The most distinctive feature of this site is a pair of neighbouring phenylalanines on a target strand, a greasy patch bordered by loops and by charged residues of both signs. The target is an amino acid-binding protein from a Planctomycetota bacterium, and the sequence shown may be one domain of it. The binder is a helical minibinder of 86 residues. All structures and outcomes here were computed with a structure prediction model, by comparing its interface scores, and none was measured; whether any of these designs binds is unknown.

Target sequence: MIRKQLSFFLANKPGTWVRIGKAFKEGGVNILALTVSDTVDHAVVRLIVDDPQKALEILEERGLIVLEGEVLEIHLPNSPGKFLEIAEKCAAAGINIDYVYGSLPSQESREGTLYLHVSDLEKAQQVLS

Starting design: SSEKLAIYKFEIYYLYNELVSKYKKIDYDVLIKIIKNAKKFIEKFDGDISEDDIKFLKYFFFFLVQEKFGDIVRKNWEKIRKIIFN

Backbone model:
């Protein structure tokens, strides 16, 4: 399953996230997953939302430059070795996993959801399906 | 932050997109040309905005490069980072 990812660059200051959260709440956009890569004074935000086009419009209205990308959505059972299986298949196909984020499985949810940014998205979708 | 910083951020984004659009294929050598051109452009703002704002614009530019050319950046991280920041 291929998902659109939105990424943007923020100053790492108090209140920045409150402004984004309010904008998404008012626009009815739900955040499904996010990750933040911190580089001293600044942050790169990567975001999976339920309505990417609406989120893009909201962010751009507020002066953010937003880049669009694609990631692979994977559901993992809560058992040992399931991520290793994914990693082995990618390696065997010569696919690099550039980064991963998502949610961990819980006792009520038997599956976690992971979002993979990979060097060859179409090939990764084929070998992981 | 300042009105000037916001304007210069968009100017860097538009310059970056223009430079990228000139080439059908961007390998390491072409990317280095683009990076050096953009760095010179950012440095022209010295004296008009603070050193911290120059640093912010360089980090912003690095974000643009990483998101589009991540494979090249990962393979050459130290060299590319050195070119942009010093």
């Amino acid at each position: 399953m291929i998902r659109k990812q939105l990424s943007f660059f923020l100053a790492n200051k108090p209140g920045t996230w409150v402004r984004i959260g309010k904008a998404f709440k008012e626009g009815g956009v739900n955040i499904l997953a996010l990750t933040v890569s911190d580089t001293v004074d600044h942050a790169v935000v990567r975001l999976i939302v339920d309505d990417p086009q609406k989120a893009l419009e909201i962010l751009e209205e507020r002066g953010l430059i937003v880049l669009e990308g694609e990631v692979l959505e994977i559901h993992l059972p809560n058992s040992p070795g399931k991520f290793l299986e994914i990693a082995e298949k990618c390696a065997a196909a010569g696919i690099n996993i550039d980064y991963v984020y998502g949610s961990l499985p819980s006792q009520e949810s038997r599956e976690g959801t992971l979002y993979l940014h990979v060097s060859d998205l179409e090939k990764a979708q084929q070998v992981l399906s | 932050s300042s009105e000037k910083l916001a304007i210069y951020k968009f100017e860097i984004y538009y310059l970056y997109n223009e430079l990228v659009s000139k080439y059908k294929k961007i390998d390491y050598d072409v990317l280095i040309k683009i990076i050096k051109n953009a760095k010179k452009f950012i440095e022209k703002f010295d004296g008009d905005i603070s050193e911290d704002d120059i640093k912010f614009l360089k980090y912003f530019f690095f974000f643009l490069v990483q998101e589009k050319f991540g494979d090249i950046v990962r393979k050459n991280w130290e060299k590319i980072r050195k070119i942009i920041f010093n």

In the starting model, helix 3 of the binder supplied the centre of the interface. Its Phe56, Tyr59, Phe60 and Phe63 lay against target Phe9, and Phe63 also reached Ser7, Phe8, Val44 and Leu67. Binder Leu64 met target Leu67, while Glu67 hydrogen-bonded to Ser7 and formed a salt bridge with Arg46. From helix 1, Lys9, Phe10 and Tyr13 covered target Ile65. On helix 4, Arg74 paired with target Asp98, and Asp71 placed a second negative charge near that same aspartate.

The first round combined Tyr59Thr with Phe60Trp on helix 3. Tyr59 had rested on target Phe9 and His42, and Phe60 on Phe9 and Ile65. The pair was predicted to impair binding severely, so the starting design remained the running best. The model no longer placed the complex reliably, leaving no new contacts to interpret. A loss of aromatic surface at 59 and a bulkier ring at 60 may both have mattered, but the round does not separate them.

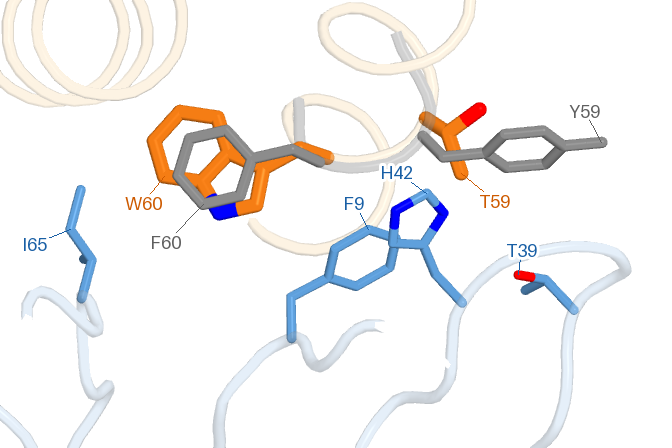
Binder replacements Tyr59Thr and Phe60Trp near target Phe9, Thr39, His42 and Ile65, with the old side chains gray, the new ones orange and the target's residues blue. Throughout, dashed lines are the polar contacts of just the one model drawn; the text counts only contacts that most of the models share.

The next round paired Lys55Gly, on helix 3, with Arg74Leu, on helix 4. Lys55 had only grazed target Asp41, whereas Arg74 had held Asp98 through a salt bridge. The variant ranked far lower than the running best, which was kept. Its docked arrangement was too uncertain to read. Leucine cannot replace arginine's positive charge opposite an aspartate, which is a plausible contributor, though glycine at 55 was tested at the same time.

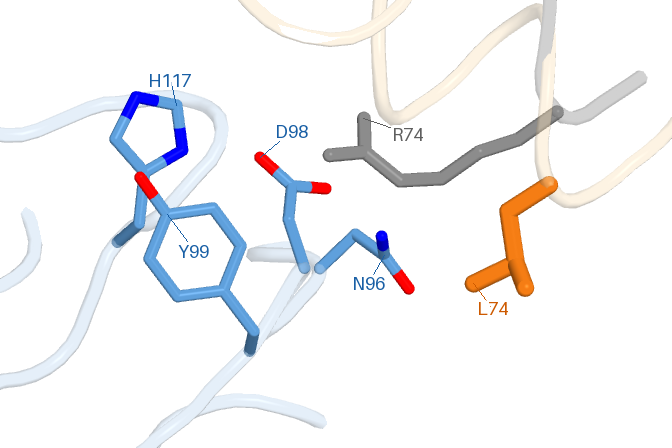
Binder replacement Arg74Leu near target Asn96, Asp98, Tyr99 and His117.

Phe56Tyr and Phe63Leu were then introduced together on helix 3. Phe56 had covered target Phe9 and His42; Phe63 had sat among Ser7, Phe8, Phe9, Val44 and Leu67. Predicted binding was far weaker, and the running best stood. Again the model gave no dependable interface. Leucine offers less surface than phenylalanine and no aromatic ring, which may have cost contact in the greasy patch, but the added hydroxyl at 56 cannot be excluded as a cause.

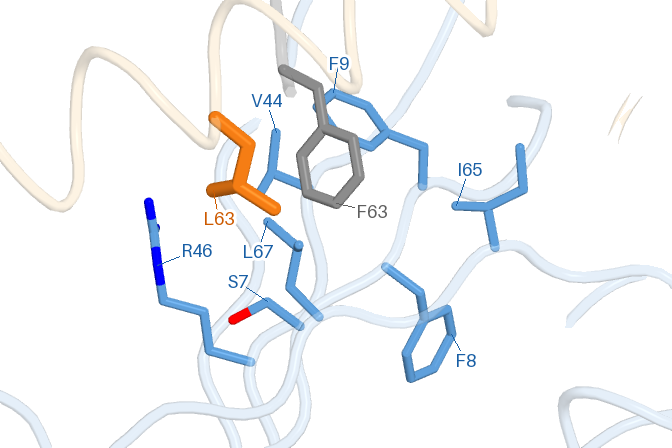
Binder replacement Phe63Leu near target Ser7, Phe8, Phe9, Val44, Arg46, Ile65 and Leu67.

Tyr13Leu on helix 1 was joined by Leu64Lys on helix 3. Tyr13 had lain on target Ile65, and Leu64 on target Leu67. By the score the double variant was inferior by a wide margin, and it was not carried forward. No trustworthy placement remained to show what the new side chains touched. Putting a charged lysine opposite a leucine is a likely burden, although the loss of the tyrosine ring came with it.

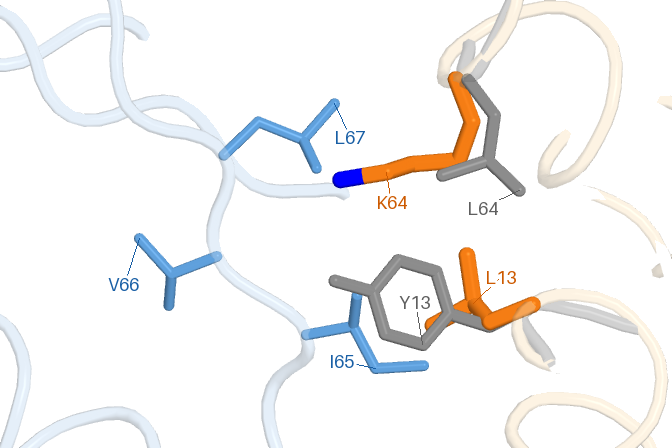
Binder replacements Tyr13Leu and Leu64Lys, laid onto the earlier design's pose, near target Ile65, Val66 and Leu67.

Tyr59Gly and Asp71Arg were tried next. Tyr59 still contacted target Phe9 and His42, while Asp71, on helix 4, stood near the like-charged Asp98. This combination was predicted to improve binding and became the running best. Gly59 kept only a marginal contact with Phe9, and Arg71 made no lasting contact. Elsewhere, Lys9 gained a hydrogen bond to the backbone of target Gly63, Lys55 a salt bridge with Asp41, and Phe56 a contact with Ala11. Removing a negative charge near Asp98 probably helped; the contacts do not show why losing the tyrosine was tolerated.

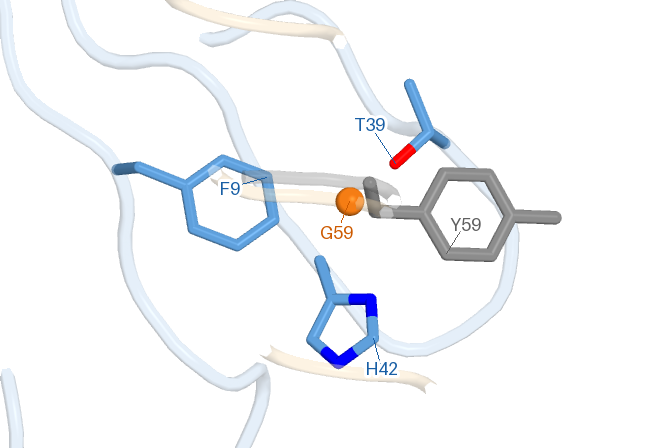
Binder replacement Tyr59Gly near target Phe9, Thr39 and His42.

From that design, a round changed Ala6 to glutamine (Ala6Gln) on helix 1 and Arg71 to histidine (Arg71His) on helix 4. Neither original residue had a stable partner on the target. The pair ranked higher and was carried forward as the running best. Gln6 now lay against target Gly63 and hydrogen-bonded to its backbone, while His71 remained without a partner. Phe56 also reached Leu10. The polar amide of glutamine suits an exposed backbone, so it is the likelier source of the gain, though the two replacements were never separated.

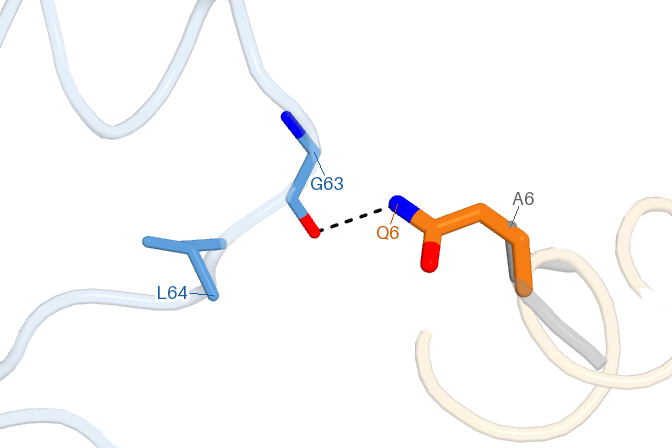
Binder replacement Ala6Gln near target Gly63 and Leu64.

Phe56His and Phe63Leu followed. By now Phe56 spanned target Phe9, Leu10, Ala11 and His42, and Phe63 kept its place around Phe8 and Phe9. The outcome was a large predicted loss, and the running best was unchanged. The model could not settle on an interface. Histidine is more polar than phenylalanine and leucine lacks its ring, so both replacements may have weakened the hydrophobic centre.

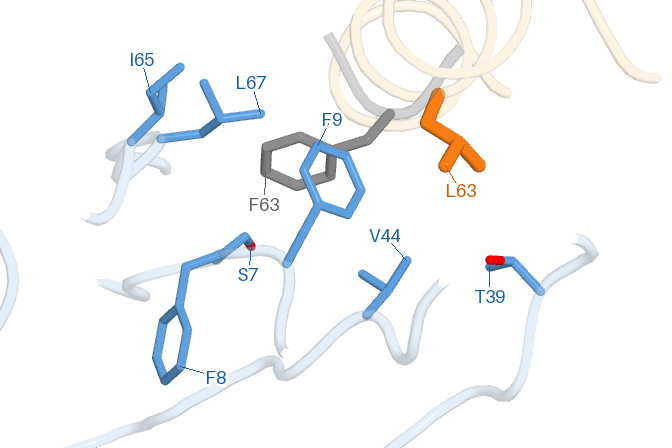
Binder replacement Phe63Leu near target Ser7, Phe8, Phe9, Thr39, Val44, Ile65 and Leu67.

A four-part round contained Phe10Lys, Tyr23His, Val30Ile and Lys82Ser. Only Phe10 had touched the target, at Ile65. Together the replacements were predicted to be harmless, ranking about level with the running best, which was retained. Lys10 made only a slight contact with Ile65, and Gln6 lost its contacts with Gly63, but Tyr13 now reached Leu67. That added contact may have offset part of the loss; the contacts do not fully account for the balance.

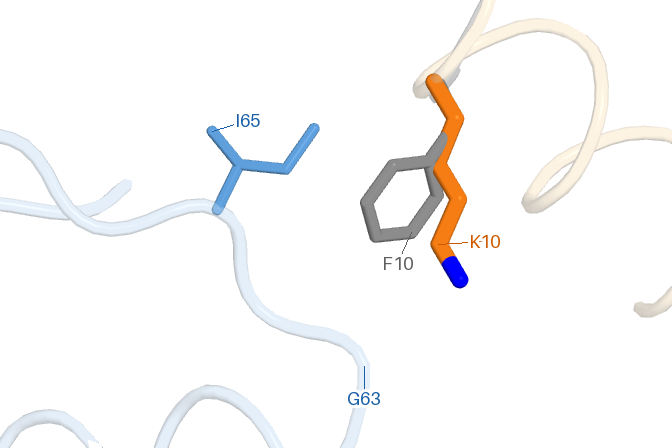
Binder replacement Phe10Lys near target Gly63 and Ile65.

Phe63Ile on helix 3 and Arg74Gln on helix 4 were tested as a pair. Phe63 filled the patch around target Phe8 and Phe9, and Arg74 was salt-bridged to Asp98. The score placed this variant far below the running best, so neither replacement was kept. No reliable contacts could be read. Isoleucine is smaller than phenylalanine and not aromatic, and glutamine lacks arginine's charge; either change could have contributed.

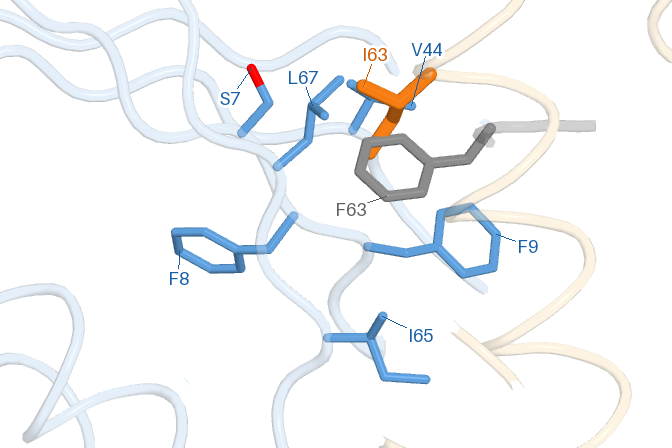
Binder replacement Phe63Ile near target Ser7, Phe8, Phe9, Val44, Ile65 and Leu67.

Another round grouped Phe10Tyr, Asn17Lys, Gly47Asn and Lys55Ser. Phe10 lay on target Ile65, Lys55 made weak contacts with Asp41 and His42, and the other two positions faced away from the target. Predicted binding was essentially unchanged, and the running best stayed in place. Tyr10 retained the contact with Ile65, while Ser55 kept a faint one with His42. A tyrosine ring can cover Ile65 much as phenylalanine does, which fits the neutral result.

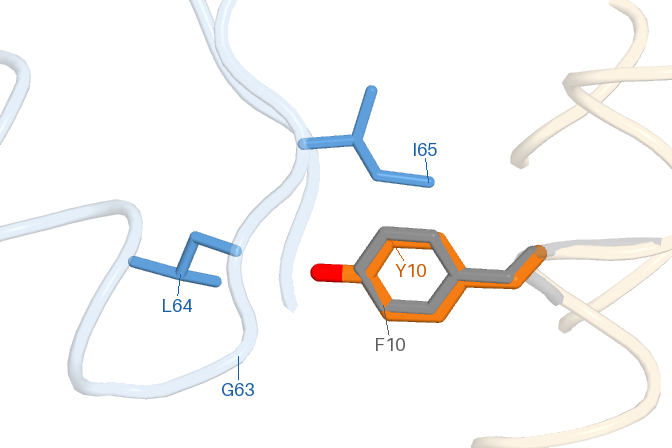
Binder replacement Phe10Tyr near target Gly63, Leu64 and Ile65.

Lys9Arg, Tyr13Asp, Phe63Leu and Leu64Asn were next combined. Lys9 had hydrogen-bonded to the backbone of target Gly63 and covered Ile65, which Tyr13 also touched; Phe63 and Leu64 both contacted Leu67. The set was predicted to be strongly harmful and was dropped. The complex was not placed with confidence. Three of the four replacements removed hydrophobic surface, which probably weighed against it, but their separate costs are unknown.

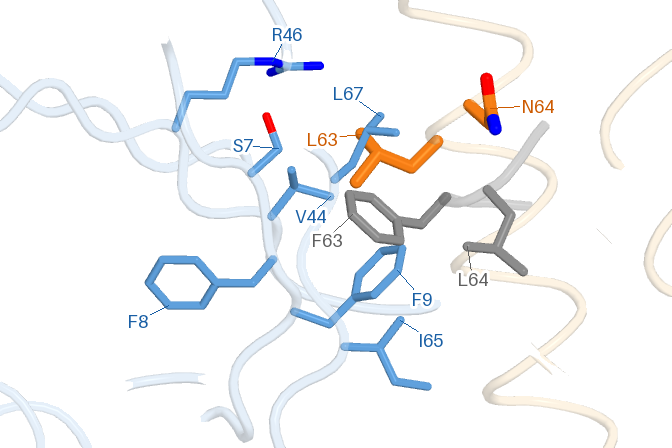
Binder replacements Phe63Leu and Leu64Asn near target Ser7, Phe8, Phe9, Val44, Arg46, Ile65 and Leu67.

Gln6Glu, Lys55Phe, Phe56Thr and Glu67Asp made up the following round. Gln6 bonded to the backbone of target Gly63, Lys55 brushed Asp41 and His42, Phe56 covered the stretch from Phe9 to Ala11 plus His42, and Glu67 engaged Ser7, Arg46 and Leu67. This variant ranked far lower, leaving the running best as it was. Thr56 had only light contact with Phe9 and His42. Asp67 kept Leu67 but lost Ser7 and Arg46, Glu6 lost its hydrogen bond, and Lys9 lost its contacts too. Aspartate's shorter side chain may explain the lost salt bridge.

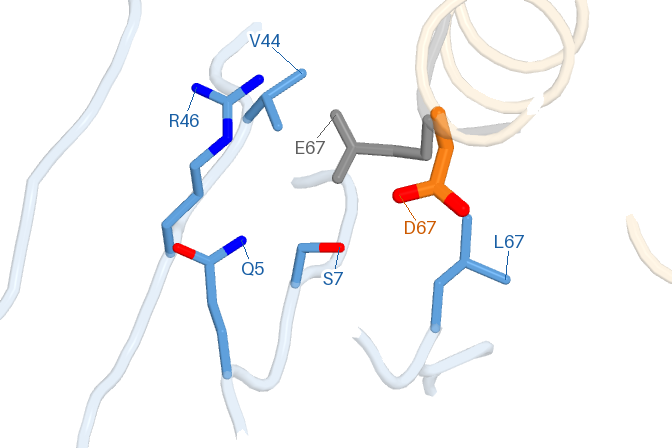
Binder replacement Glu67Asp near target Gln5, Ser7, Val44, Arg46 and Leu67.

The next set was Glu51Asp and Ile54Phe on helix 3, with Gly70Ile and His71Arg on helix 4. None of the original residues had a settled contact with the target. The combination was superior by the score and became the running best. Ile70 now covered target Asp98 and Tyr99, and Arg71 formed a salt bridge with Asp98 while also touching Ser119. Arg74 exchanged its salt bridge for a hydrogen bond to the backbone of Asp98. Opposite charges at 71 and Asp98 offer a likely reason, with Ile70 adding surface; Asp51 and Phe54 made no target contacts.

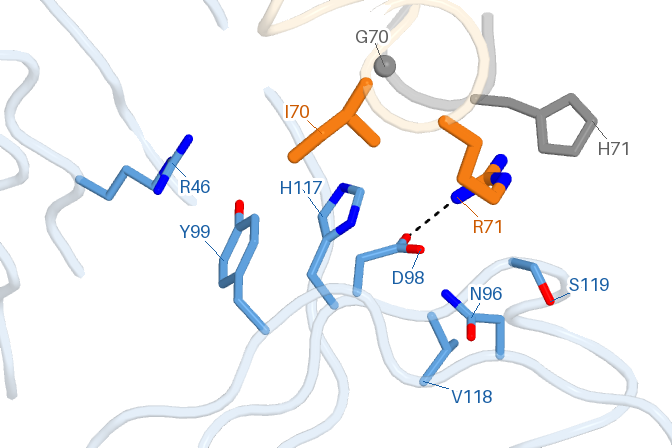
Binder replacements Gly70Ile and His71Arg near target Arg46, Asn96, Asp98, Tyr99, His117, Val118 and Ser119.

Phe10Trp, Phe56Leu, Ile70Tyr and Arg71Leu were then applied together. Phe10 touched target Ile65, Phe56 covered Phe9 and its neighbours, and Ile70 and Arg71 met at Asp98. Binding was predicted to be impaired heavily, and the running best held. Trp10 still covered Ile65 and Tyr70 gained His117, but Leu56 retained only Phe9 and Leu71 merely skimmed Asp98 and Ser119. Lys9 and Arg74 also lost their contacts. The lost charge at 71 and the smaller side chain at 56 are both plausible causes.

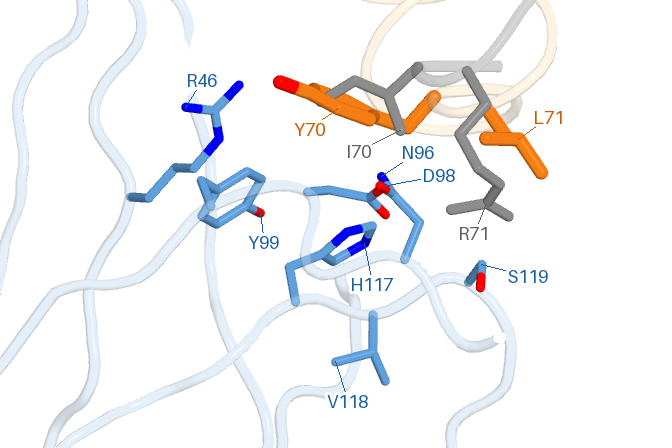
Binder replacements Ile70Tyr and Arg71Leu near target Arg46, Asn96, Asp98, Tyr99, His117, Val118 and Ser119.

Tyr13Met, Gly59Leu, Phe60Asp and Arg71Met formed another set. Tyr13 lay on target Ile65, Gly59 was at the margin of Phe9, Phe60 bridged Phe9 and Ile65, and Arg71 was paired with Asp98. The variant proved far inferior by the score and was set aside. Its interface could not be assigned. A negative charge at 60, facing hydrophobic residues, and the loss of positive charge at 71 would both be expected to hurt.

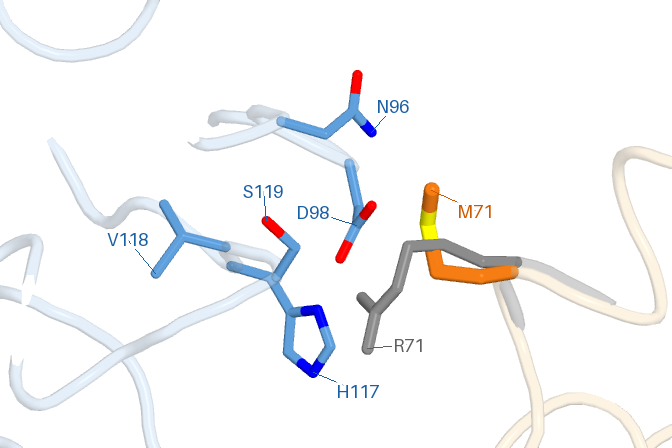
Binder replacement Arg71Met, laid onto the earlier design's pose, near target Asn96, Asp98, His117, Val118 and Ser119.

A smaller round joined Lys55Ser on helix 3 to Lys79Glu on helix 4. In the running best, Lys55 formed a salt bridge with target Asp41, while Lys79 was clear of the target. The two replacements were predicted to be harmless, with no meaningful change in rank, and were not adopted. Ser55 left the salt bridge behind and made only slight contact with His42. The pairing with Asp41 therefore seems to contribute little in this model.

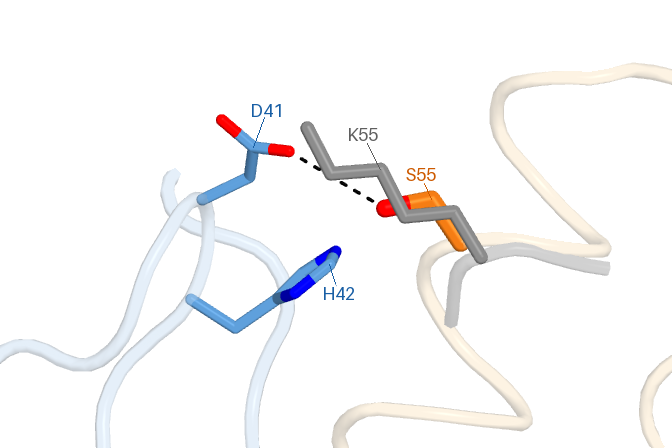
Binder replacement Lys55Ser near target Asp41 and His42.

Lys25Glu, in a loop, and Lys44Ser, on helix 2, were tested next. Neither lysine contacted the target. Predicted binding was again about the same, and the running best did not change. Glu25 and Ser44 were equally remote from the target, which fits the absence of an effect.

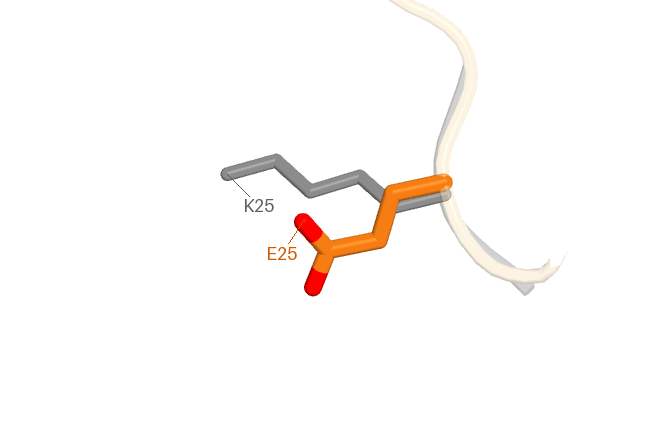
Binder replacement Lys25Glu, with no target residue close enough to be drawn.

Phe10Tyr and Phe60Tyr were combined with Leu64Ser and Gln66Asn. Phe10 and Phe60 both covered target Ile65, Phe60 also met Phe9, Leu64 contacted Leu67, and Gln66 lay loosely beside Val44 and Arg46. The group was predicted to be severely harmful, and the running best remained. Both tyrosines preserved the listed contacts of the phenylalanines they replaced, but Ser64 was reduced to a trace of contact with Leu67, and Asn66 kept only a weak one with Arg46. The loss of hydrophobic surface at 64 is a reasonable suspect, not an isolated cause.

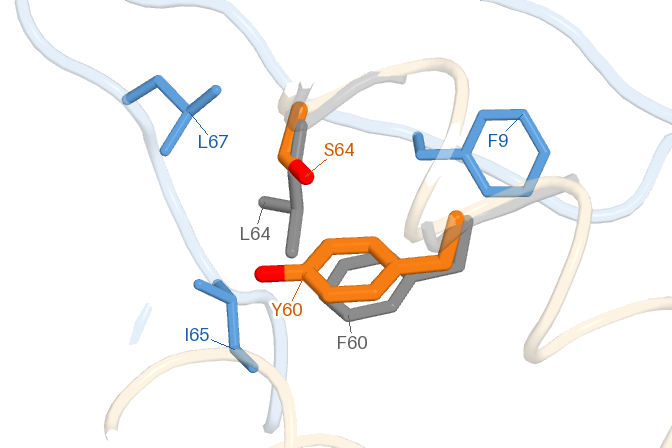
Binder replacements Phe60Tyr and Leu64Ser near target Phe9, Ile65 and Leu67.

Gln6Met on helix 1 was paired with Gly59Leu on helix 3. Gln6 hydrogen-bonded to the backbone of target Gly63, and Gly59 was only marginally in contact with Phe9. Predicted binding was weaker, though without the collapse seen in some other variants, and the pair was rejected. Leu59 gained contact with Phe9 and His42, but Met6 lost Gly63 and Phe56 no longer reached Ala11. Methionine cannot make glutamine's side-chain hydrogen bond, a probable part of the cost, and the extra contact at 59 did not compensate.

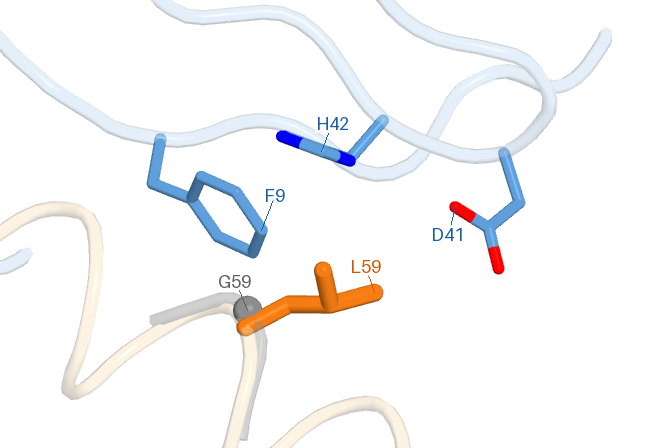
Binder replacement Gly59Leu near target Phe9, Asp41 and His42.

The overall best was therefore the design carrying Ala6Gln, Glu51Asp, Ile54Phe, Tyr59Gly, Gly70Ile and Asp71Arg relative to the start. It ranked far higher than the starting design, and its interface was modelled with confidence.

Final design: SSEKLQIYKFEIYYLYNELVSKYKKIDYDVLIKIIKNAKKFIEKFDGDISDDDFKFLKGFFFFLVQEKFIRIVRKNWEKIRKIIFN

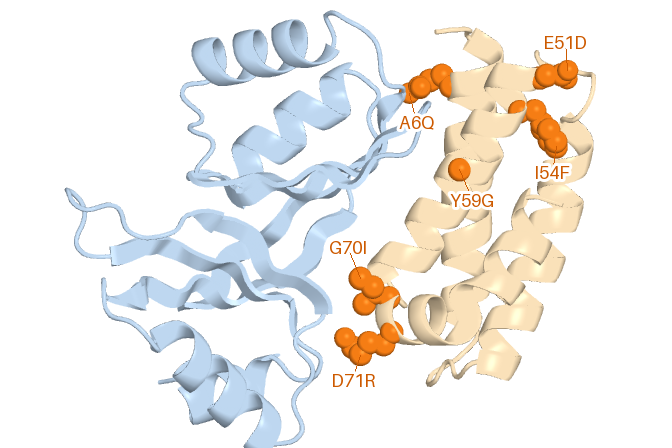
The whole final complex, with the target pale blue, the binder pale orange and the side chains that differ from the start shown as orange spheres.

For this target, the predictions favored a hydrophobic, largely aromatic centre on helix 3. Phe56, Phe60 and Phe63 covered the region around target Phe9, and Leu64 covered Leu67. Every variant that altered any of these four ranked far lower, including those with leucine or isoleucine at 63, so keeping them is the cautious choice, although each was changed only in company. Tyr13, facing Ile65, deserves the same caution. Phe10 was more forgiving: lysine and tyrosine there each appeared in a harmless combination.

At the edges, the predictions favored matched polarity. A positive side chain at 71 suited target Asp98 once isoleucine was at 70, and a negative charge at 71 is best avoided. Arg74 also appears worth keeping, since both variants that changed it ranked far lower. Glu67 could reach Ser7 and Arg46, contacts that the shorter aspartate lost. Gln6 offered a hydrogen bond to the backbone of Gly63, which neither glutamate nor methionine retained. Lys55 seemed dispensable, as serine was tolerated twice, and glycine at 59 was compatible with the best design even though it gave up contact. More contact at a single position did not guarantee a better prediction. These lessons remain provisional wherever replacements were tested together.